Side-chain swaps in a nanobody designed against a tetratricopeptide repeat protein

The target, a tetratricopeptide repeat protein from Pseudomonadota or possibly one domain of it, had the sequence: MDTLTHEQIKEFCQVGDGLLESGDYKAAIGQYNLAWELIPEPKNNWEAATWELTAIGDACFLGGFFISAKESLEYAMTCPDAIGNPFLHLRLGQALYERGETDRAADVLM

The starting binder was a nanobody of 112 residues: EVQLVESGGGLVQAGGSLRLSCVASGIGYEMYVMAWYRQPPGNERDWVATIDDKRTRYADSVKGRFTVSRDNAKNTLYLQMNSLEPEDTATYYCWDAVDKIWGQGTLVTVSS

Computed backbone of the complex, before any changes:
């Protein structure tokens, strides 16, 4: 990933982070999706993919968009450095629980 | 169902100007974070500009020549393109970054 693309991804993420802190979850999701679109294909080869999918999933969860949260966090689980990430496991488990997938939620949270 | 429809593309000589529009349809739809992308012939889709409630941002290649704006009352996104160059030839797409909705695109051809 070239330096300009990486810097642009970080800028969108920084804007998203500020929006998330202020409770503007839809706008935060929009900024994180802008960052996601800049990750080169195949996106799941990059550590940035794990960062962005986790951020998208977190913002979706906090905004009550549990289907989108689950989908984003599940994809993040297949990306670099995801296995053993406590926050990723916690948030995915919470999203699964909100969707009624209680057995899967318990498995992820163990 | 929400749809984004671009218009305003066409053939223009280098140095000319065009104004693109993207009209959103759908009950209860609101624009939050919107973007323009372009896909040059035979190439990948490139980010052009972004607008949200607080700021506009531009790719380096279009800074000072392109201006993104929107009219929330009309659910319409605009791209004013000035000092067009042949390298600006592309299909231009609007994108709703929140709902992840693409328009169908409008072709801009800049002749030398």
């Amino acid at each position: 990933m070239d330096t300009l693309t990486h810097e642009q991804i970080k800028e969108f993420c920084q804007v998203g982070d500020g929006l998330l802190e202020s409770g503007d979850y839809k706008a935060a999701i929009g900024q994180y999706n802008l960052a996601w679109e800049l990750i080169p294909e195949p996106k799941n080869n990059w550590e940035a993919a794990t960062w962005e999918l986790t951020a998208i999933g977190d913002a979706c969860f906090l905004g009550g968009f549990f289907i989108s949260a689950k989908e984003s966090l599940e994809y993040a689980m297949t990306c670099p450095d995801a296995i053993g990430n406590p926050f990723l496991h916690l948030r995915l488990g919470q999203a699964l629980y909100e969707r009624g997938e209680t057995d899967r939620a318990a498995d992820v949270l163990m | 169902e929400v749809q984004l429809v671009e218009s305003g593309g066409g053939l223009v000589q280098a140095g000319g100007s065009l104004r693109l529009s993207c009209v959103a349809s759908g009950i209860g739809y609101e624009m939050y974070v919107m973007a323009w992308y372009r896909q040059p012939p035979g190439n990948e889709r490139d980010w052009v500009a972004t607008i949200d409630d607080k700021r506009t941002r531009y790719a380096d290649s279009v800074k000072g020549r392109f201006t993104v704006s929107r009219d929330n009352a009309k659910n319409t996104l605009y791209l004013q393109m000035n000092s067009l160059e042949p390298e600006d030839t592309a299909t231009y797409y609007c994108w709703d970054a929140v709902d992840k909705i693409w328009g169908q695109g409008t072709l801009v051809t800049v002749s030398s």

The site lay on target helices, running from Gln8 to Val15 and from Lys26 to Glu37. It mixed hydrophobic side chains (Phe12, Val15, Leu34) with small residues (Ala27, Gly30) and polar ones (Glu11, Gln31, Asn33). The nanobody met it with all three CDR loops and framework Trp47. Residues are numbered sequentially along each chain, not by an antibody scheme. All complexes were modeled, and every outcome is a prediction drawn from those models, not a measurement. Each design was made from the best design so far and compared with it.

The first design, Ala35→Arg + Arg55→Phe, came out far behind the start in the prediction. Binder Ala35, in CDR1, had just grazed target Leu34, while Arg55, in CDR2, had rested on target Val15. The variant could not be placed reliably, so its contacts were unknown. A long, charged arginine may have been hard to accommodate beside the leucine.

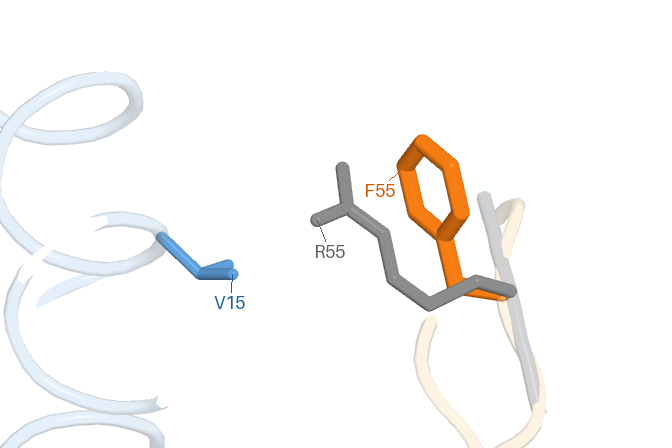
Arg55→Phe near target Val15, overlaid on the earlier pose, with the old side chain gray, the new one orange and target residues blue. Only one of the repeated predictions is pictured each time, with dashes for its possible hydrogen bonds; the text goes by what most predictions agree on, which may be fewer bonds.

Val33→Leu + Val98→Trp also fell far behind, and gave no dependable model. The binder's Val33, in CDR1, had lain against target Ala27 and Gly30, and its Val98, in CDR3, against target Lys26. Alanine and glycine let a partner approach a helix closely, so larger side chains could have held the loops away.

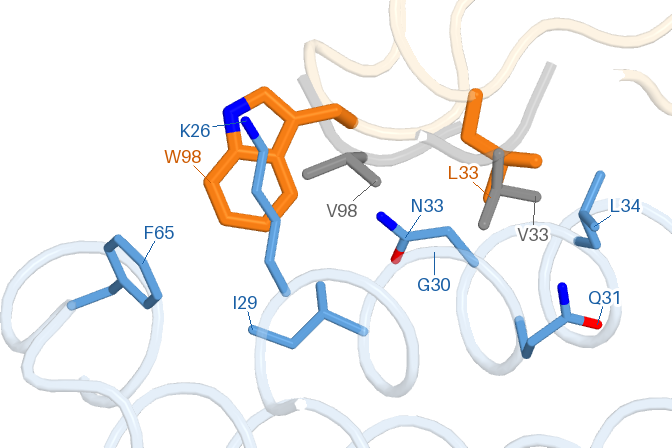
Val98→Trp and Val33→Leu near target Lys26, Gly30 and Leu34.

With Arg57→Gln + Lys100→Tyr, the nanobody came out ahead. In CDR2, position 57 gave up a salt bridge to target Glu11 and packed against target Phe12. In CDR3, the tyrosine kept the lysine's contact with target Asn33, reached Trp36 and hydrogen-bonded to Glu37. Binder Tyr37 and Trp102 also settled against that glutamate, although binder Asp53 came near the like-charged target Asp24. The broader packing plausibly outweighed the lost salt bridge, and both swaps were carried forward.

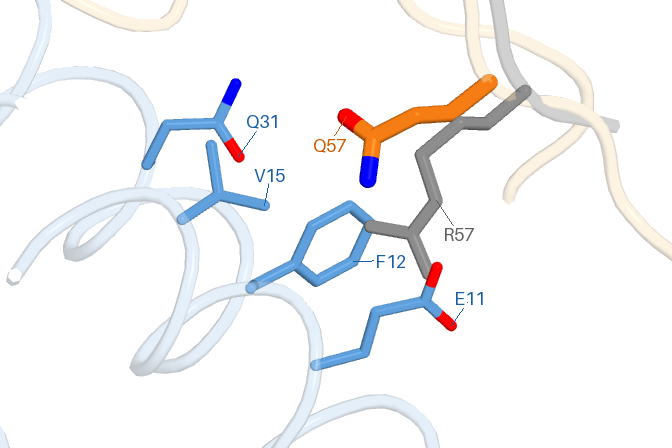
Arg57→Gln beside target Glu11, Phe12 and Val15.

Gln57→His + Ala97→Asn landed far behind in the prediction. No credible arrangement emerged to show whether histidine could replace glutamine on target Phe12. Binder Ala97, in CDR3, had sat against target Gly30 with its backbone hydrogen-bonded to target Asn33, a close fit that probably left little room for asparagine.

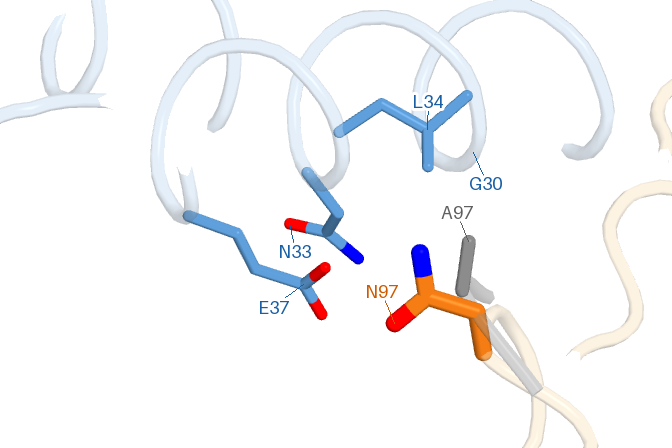
Ala97→Asn among target Gly30, Asn33 and Leu34.

The design with Thr50→Met + Trp95→Tyr came out behind. Methionine, in CDR2, packed on target Leu34 as threonine had. The smaller aromatic ring in CDR3 still covered target Leu34 and Glu37 but no longer reached Asn33. Binder Tyr37 gained a hydrogen bond to the backbone of target Leu34, yet binder Val33 and Gln57 lost target Ala27 and Phe12 respectively, suggesting a less complete fit.

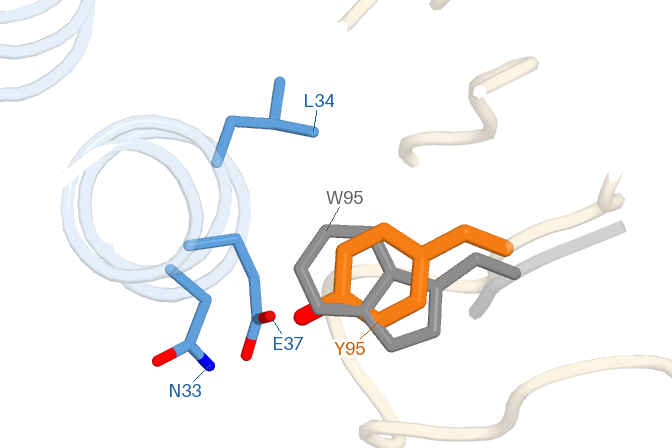
Trp95→Tyr facing target Asn33, Leu34 and Glu37.

Val98→Leu + Tyr100→Phe likewise finished behind. The leucine retained target Lys26 and added Ile29. Phenylalanine stayed against target Asn33 and Trp36 but, lacking a hydroxyl, could not hydrogen-bond to Glu37. Either that loss or the extra bulk at binder position 98 may have been responsible.

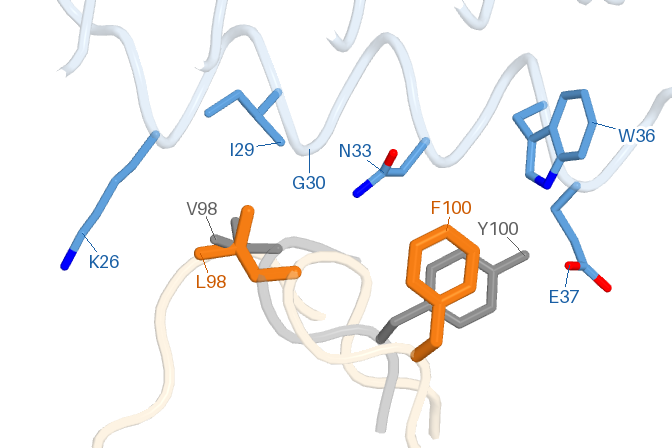
Tyr100→Phe and Val98→Leu with target Lys26, Ile29, Asn33, Trp36 and Glu37.

The prediction put Thr50→Asn + Gln57→Met ahead. Asparagine preserved the packing on target Leu34, while methionine extended the glutamine's contact with target Phe12 to include Glu11 and Val15. A flexible, nonpolar side chain seemed well suited to that largely hydrophobic patch. Binder Asp53 also drew away from target Asp24. The separate contributions were unresolved, and the pair became part of the best design so far.

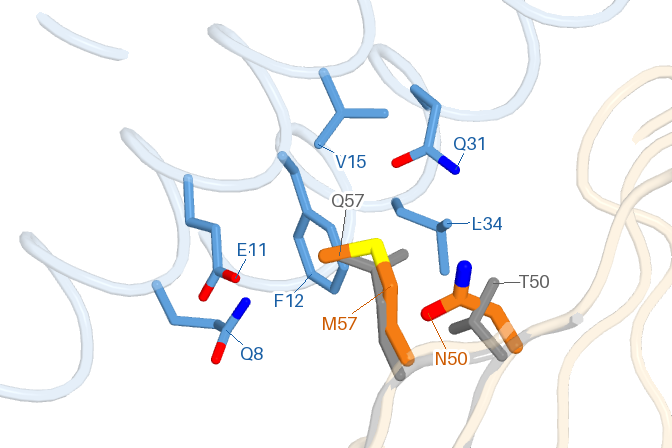
Gln57→Met and Thr50→Asn near target Glu11, Phe12, Val15 and Leu34.

Asp52→Gly + Tyr100→Arg came out ahead and was kept. The CDR2 aspartate, hydrogen-bonded to target Gln31 at the start, by now only brushed that residue and target Leu19, and glycine made no lasting contact. Arginine retained target Asn33 but gave up the tyrosine's contacts with Trp36 and Glu37, losses that did not explain an improvement. However, binder Asn50 now hydrogen-bonded to target Gln31, perhaps because removing the aspartate let the two amides meet.

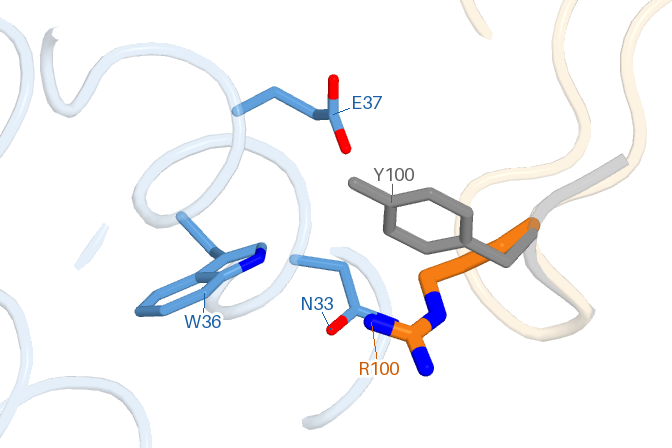
Tyr100→Arg beside target Asn33, Trp36 and Glu37.

Tyr32→Phe + Asn50→Thr dropped far behind. In CDR1, phenylalanine lay against target Lys26 just as tyrosine had. Threonine kept target Leu34 but lost the hydrogen bond to Gln31, and binder Met57 slipped off target Val15. The contact changes pointed toward position 50, although the two swaps were not separated.

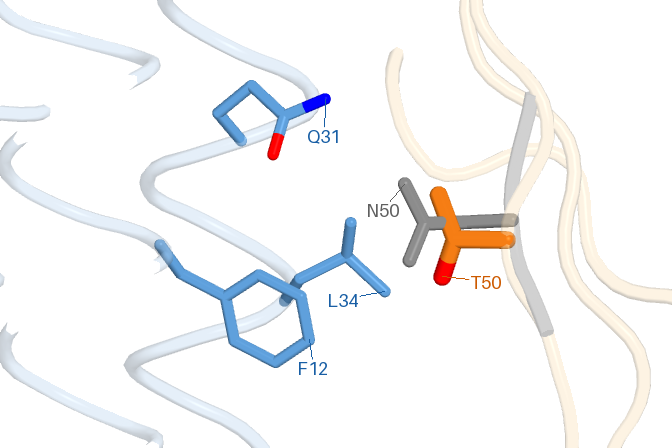
Asn50→Thr near target Phe12, Gln31 and Leu34.

For Val33→Arg + Asn50→Tyr, the predicted result was far behind, with no trustworthy placement. Both swaps put large side chains where compact ones had fitted, the valine against target Ala27 and Gly30 and the asparagine against target Gln31 and Leu34. Crowding along this helix was a reasonable explanation.

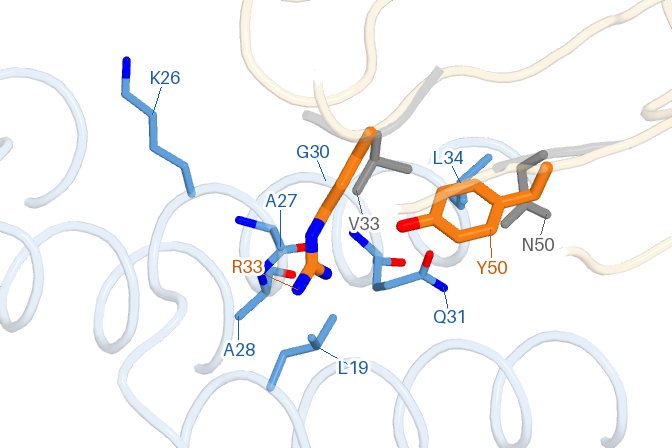
Val33→Arg and Asn50→Tyr overlaid on the earlier pose, near target Ala27, Gly30, Gln31 and Leu34.

Asn50→Pro + Arg100→Lys ended far behind as well, and its position on the target was uncertain. Lysine preserved the charge of the arginine that had touched target Asn33. Proline was the more drastic change, since it could not supply an amide for target Gln31 and might have distorted the strand leading into CDR2.

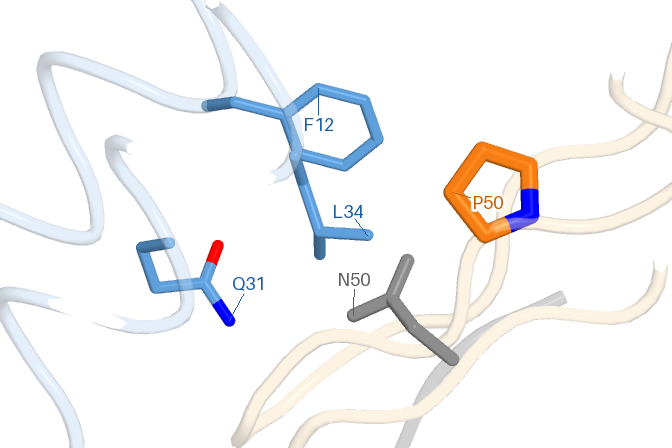
Asn50→Pro beside target Phe12, Gln31 and Leu34.

Gly52→Asp + Arg100→Gly came out behind. The restored aspartate again only skimmed target Leu19 and Gln31, and glycine gave up the contact with target Asn33. The hydrogen bond from binder Asn50 to target Gln31 disappeared, consistent with interference from the aspartate, though the missing arginine could also have mattered.

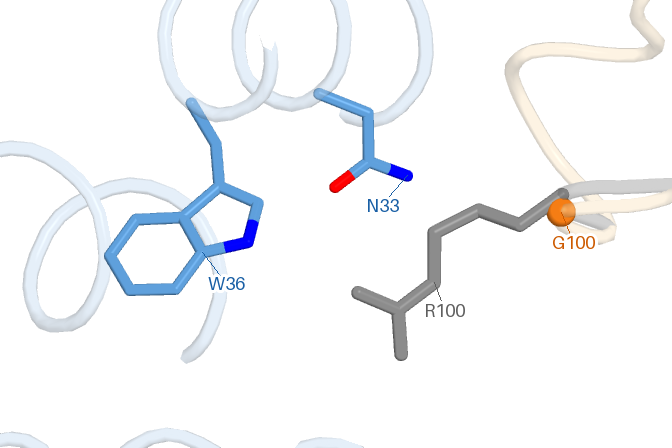
Arg100→Gly near target Asn33 and Trp36.

The combination Met57→Arg + Arg100→Lys trailed far behind in the prediction. Arginine at 57 recovered the salt bridge to target Glu11 and touched Phe12, but did not cover Val15. Lysine still packed on target Asn33. Elsewhere, binder Tyr37 left target Leu34, and binder Asn50 lost its bond to target Gln31. The charge pair evidently did not make up for these losses.

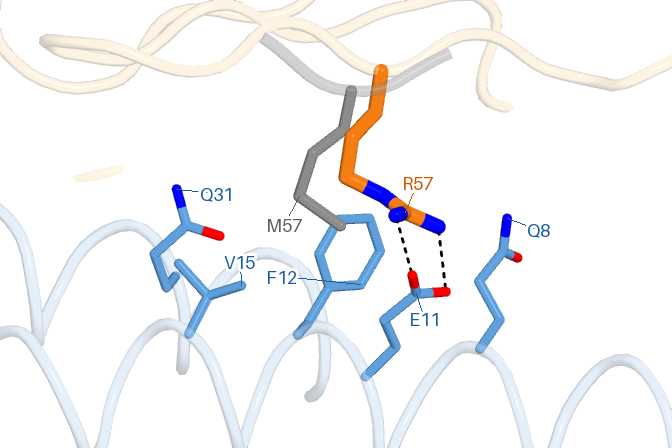
Met57→Arg facing target Glu11, Phe12 and Val15.

Asn50→Pro + Arg55→Asn was also far behind. Proline packed on target Phe12 and Leu34 without bonding to Gln31, and the shorter side chain at 55 scarcely reached target Val15. Binder Trp47 and Met57 lost target Phe12 and Val15 respectively. New packing appeared around target Leu34 and Leu38, but apparently could not replace the hydrogen bond and the hold on the first helix.

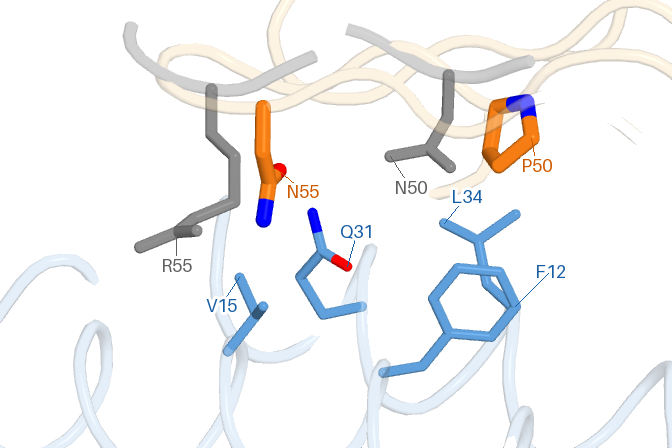
Asn50→Pro and Arg55→Asn with target Phe12, Val15, Gln31 and Leu34.

Swapping Asn50→Thr + Met57→Asn left the nanobody far behind. Threonine again kept target Leu34 without the bond to Gln31. Asparagine at 57 hydrogen-bonded to target Glu11 and touched Phe12, but fell short of Val15. As with arginine, a polar interaction with the glutamate seemed a poor exchange for methionine's wider coverage.

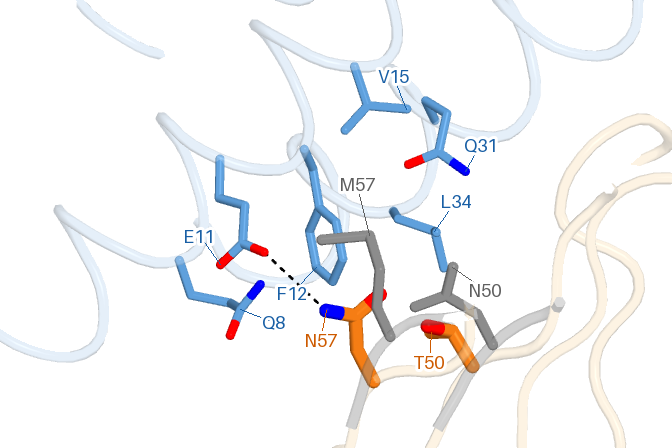
Met57→Asn and Asn50→Thr near target Glu11, Phe12, Val15, Gln31 and Leu34.

Arg55→Trp + Val98→Asn came out far behind, with no convincing complex. A rigid ring had replaced the flexible chain lying on target Val15, and a polar amide had replaced the valine against target Lys26. Since arginine and lysine can both pack through their aliphatic stems, either swap could have disturbed a nonpolar contact.

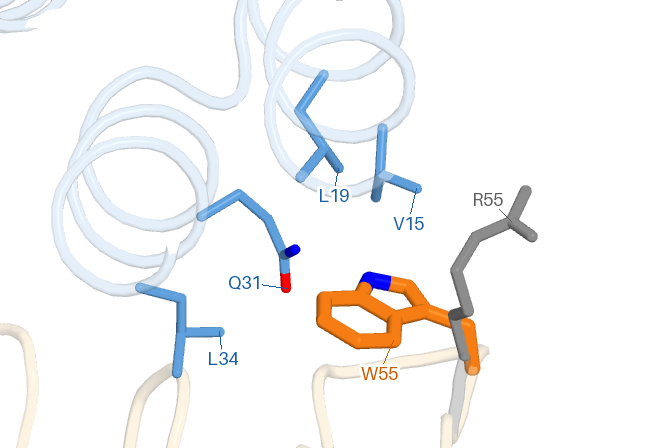
Arg55→Trp overlaid on the earlier pose, near target Val15, Leu19 and Gln31.

The prediction placed Ala35→Ile + Val98→His far behind, again without a reliable binding arrangement. Isoleucine added branching near target Leu34, and histidine brought a polar ring to target Lys26. Both positions had already been enlarged in designs that fell behind, suggesting limited room at one or both.

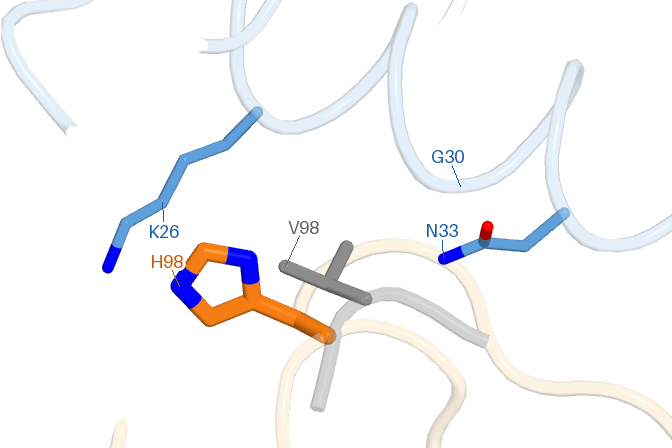
Val98→His overlaid on the earlier pose, beside target Lys26, Gly30 and Asn33.

Val33→Leu + Asn50→Gln finished far behind. The leucine kept target Gly30 but shifted from Ala27 toward Gln31 and Leu34. Glutamine preserved the hydrogen bond to target Gln31 while losing Leu34, and binder Trp47 parted from target Gln8. That hydrogen bond was therefore not sufficient, and the longer side chains probably altered how the nanobody sat.

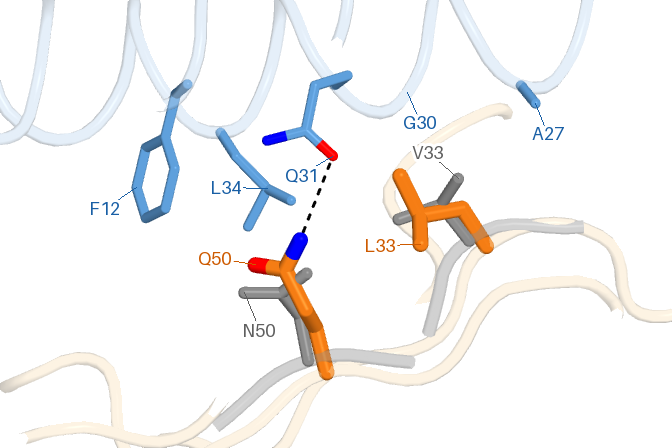
Val33→Leu and Asn50→Gln among target Ala27, Gly30, Gln31 and Leu34.

Tyr32→Val + Val98→Ala came out about level, and was not carried forward. Both smaller side chains still touched target Lys26, and the new valine also reached target Ala27. Binder Asn50 lost its bond to target Gln31, while binder Arg55 and Asp99 formed salt bridges with target Glu11 and Lys26 respectively. These gains may have offset the loss.

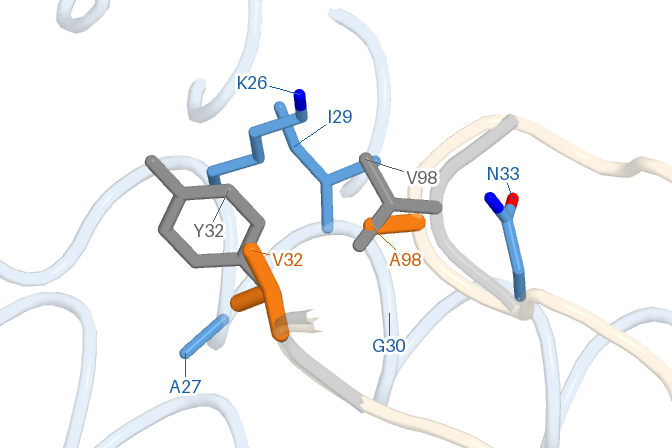
Val98→Ala and Tyr32→Val near target Lys26, Ala27 and Gly30.

The best design overall carried Thr50→Asn + Asp52→Gly + Arg57→Met + Lys100→Arg. It came out far ahead of the start in the prediction, with a confidently modeled interface.

Its sequence was: EVQLVESGGGLVQAGGSLRLSCVASGIGYEMYVMAWYRQPPGNERDWVANIGDKRTMYADSVKGRFTVSRDNAKNTLYLQMNSLEPEDTATYYCWDAVDRIWGQGTLVTVSS

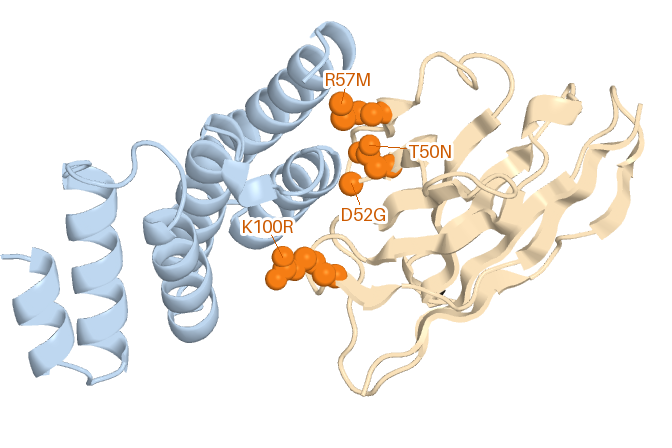
The final complex, with the target pale blue, the binder pale orange and side chains that differ from the start shown as orange spheres.

Because swaps were always paired, the preferences of individual positions remained inferences. On the target's first helix, the predictions favored broad nonpolar coverage, with binder Met57 across Glu11, Phe12 and Val15, Trp47 against Gln8 and Phe12, and Arg55 on Val15. On the second, they favored binder Asn50, which could both bond to target Gln31 and pack on Leu34, with glycine nearby at binder position 52. Binder Tyr37 and Trp95 also covered target Leu34, the tryptophan extending to Asn33 and Glu37, while binder Arg100 rested on target Asn33.

Around target Ala27 and Gly30, the predictions favored compact side chains, namely binder Val33 and Ala97, the latter close enough for a backbone hydrogen bond to target Asn33. Against target Lys26, binder positions 32 and 98 tolerated smaller nonpolar residues. The changes to avoid, on this computed evidence, were added bulk at binder positions 33, 35, 97 and 98, replacement of Asn50 or Arg55, and trading the packing of Met57 for a polar interaction with target Glu11.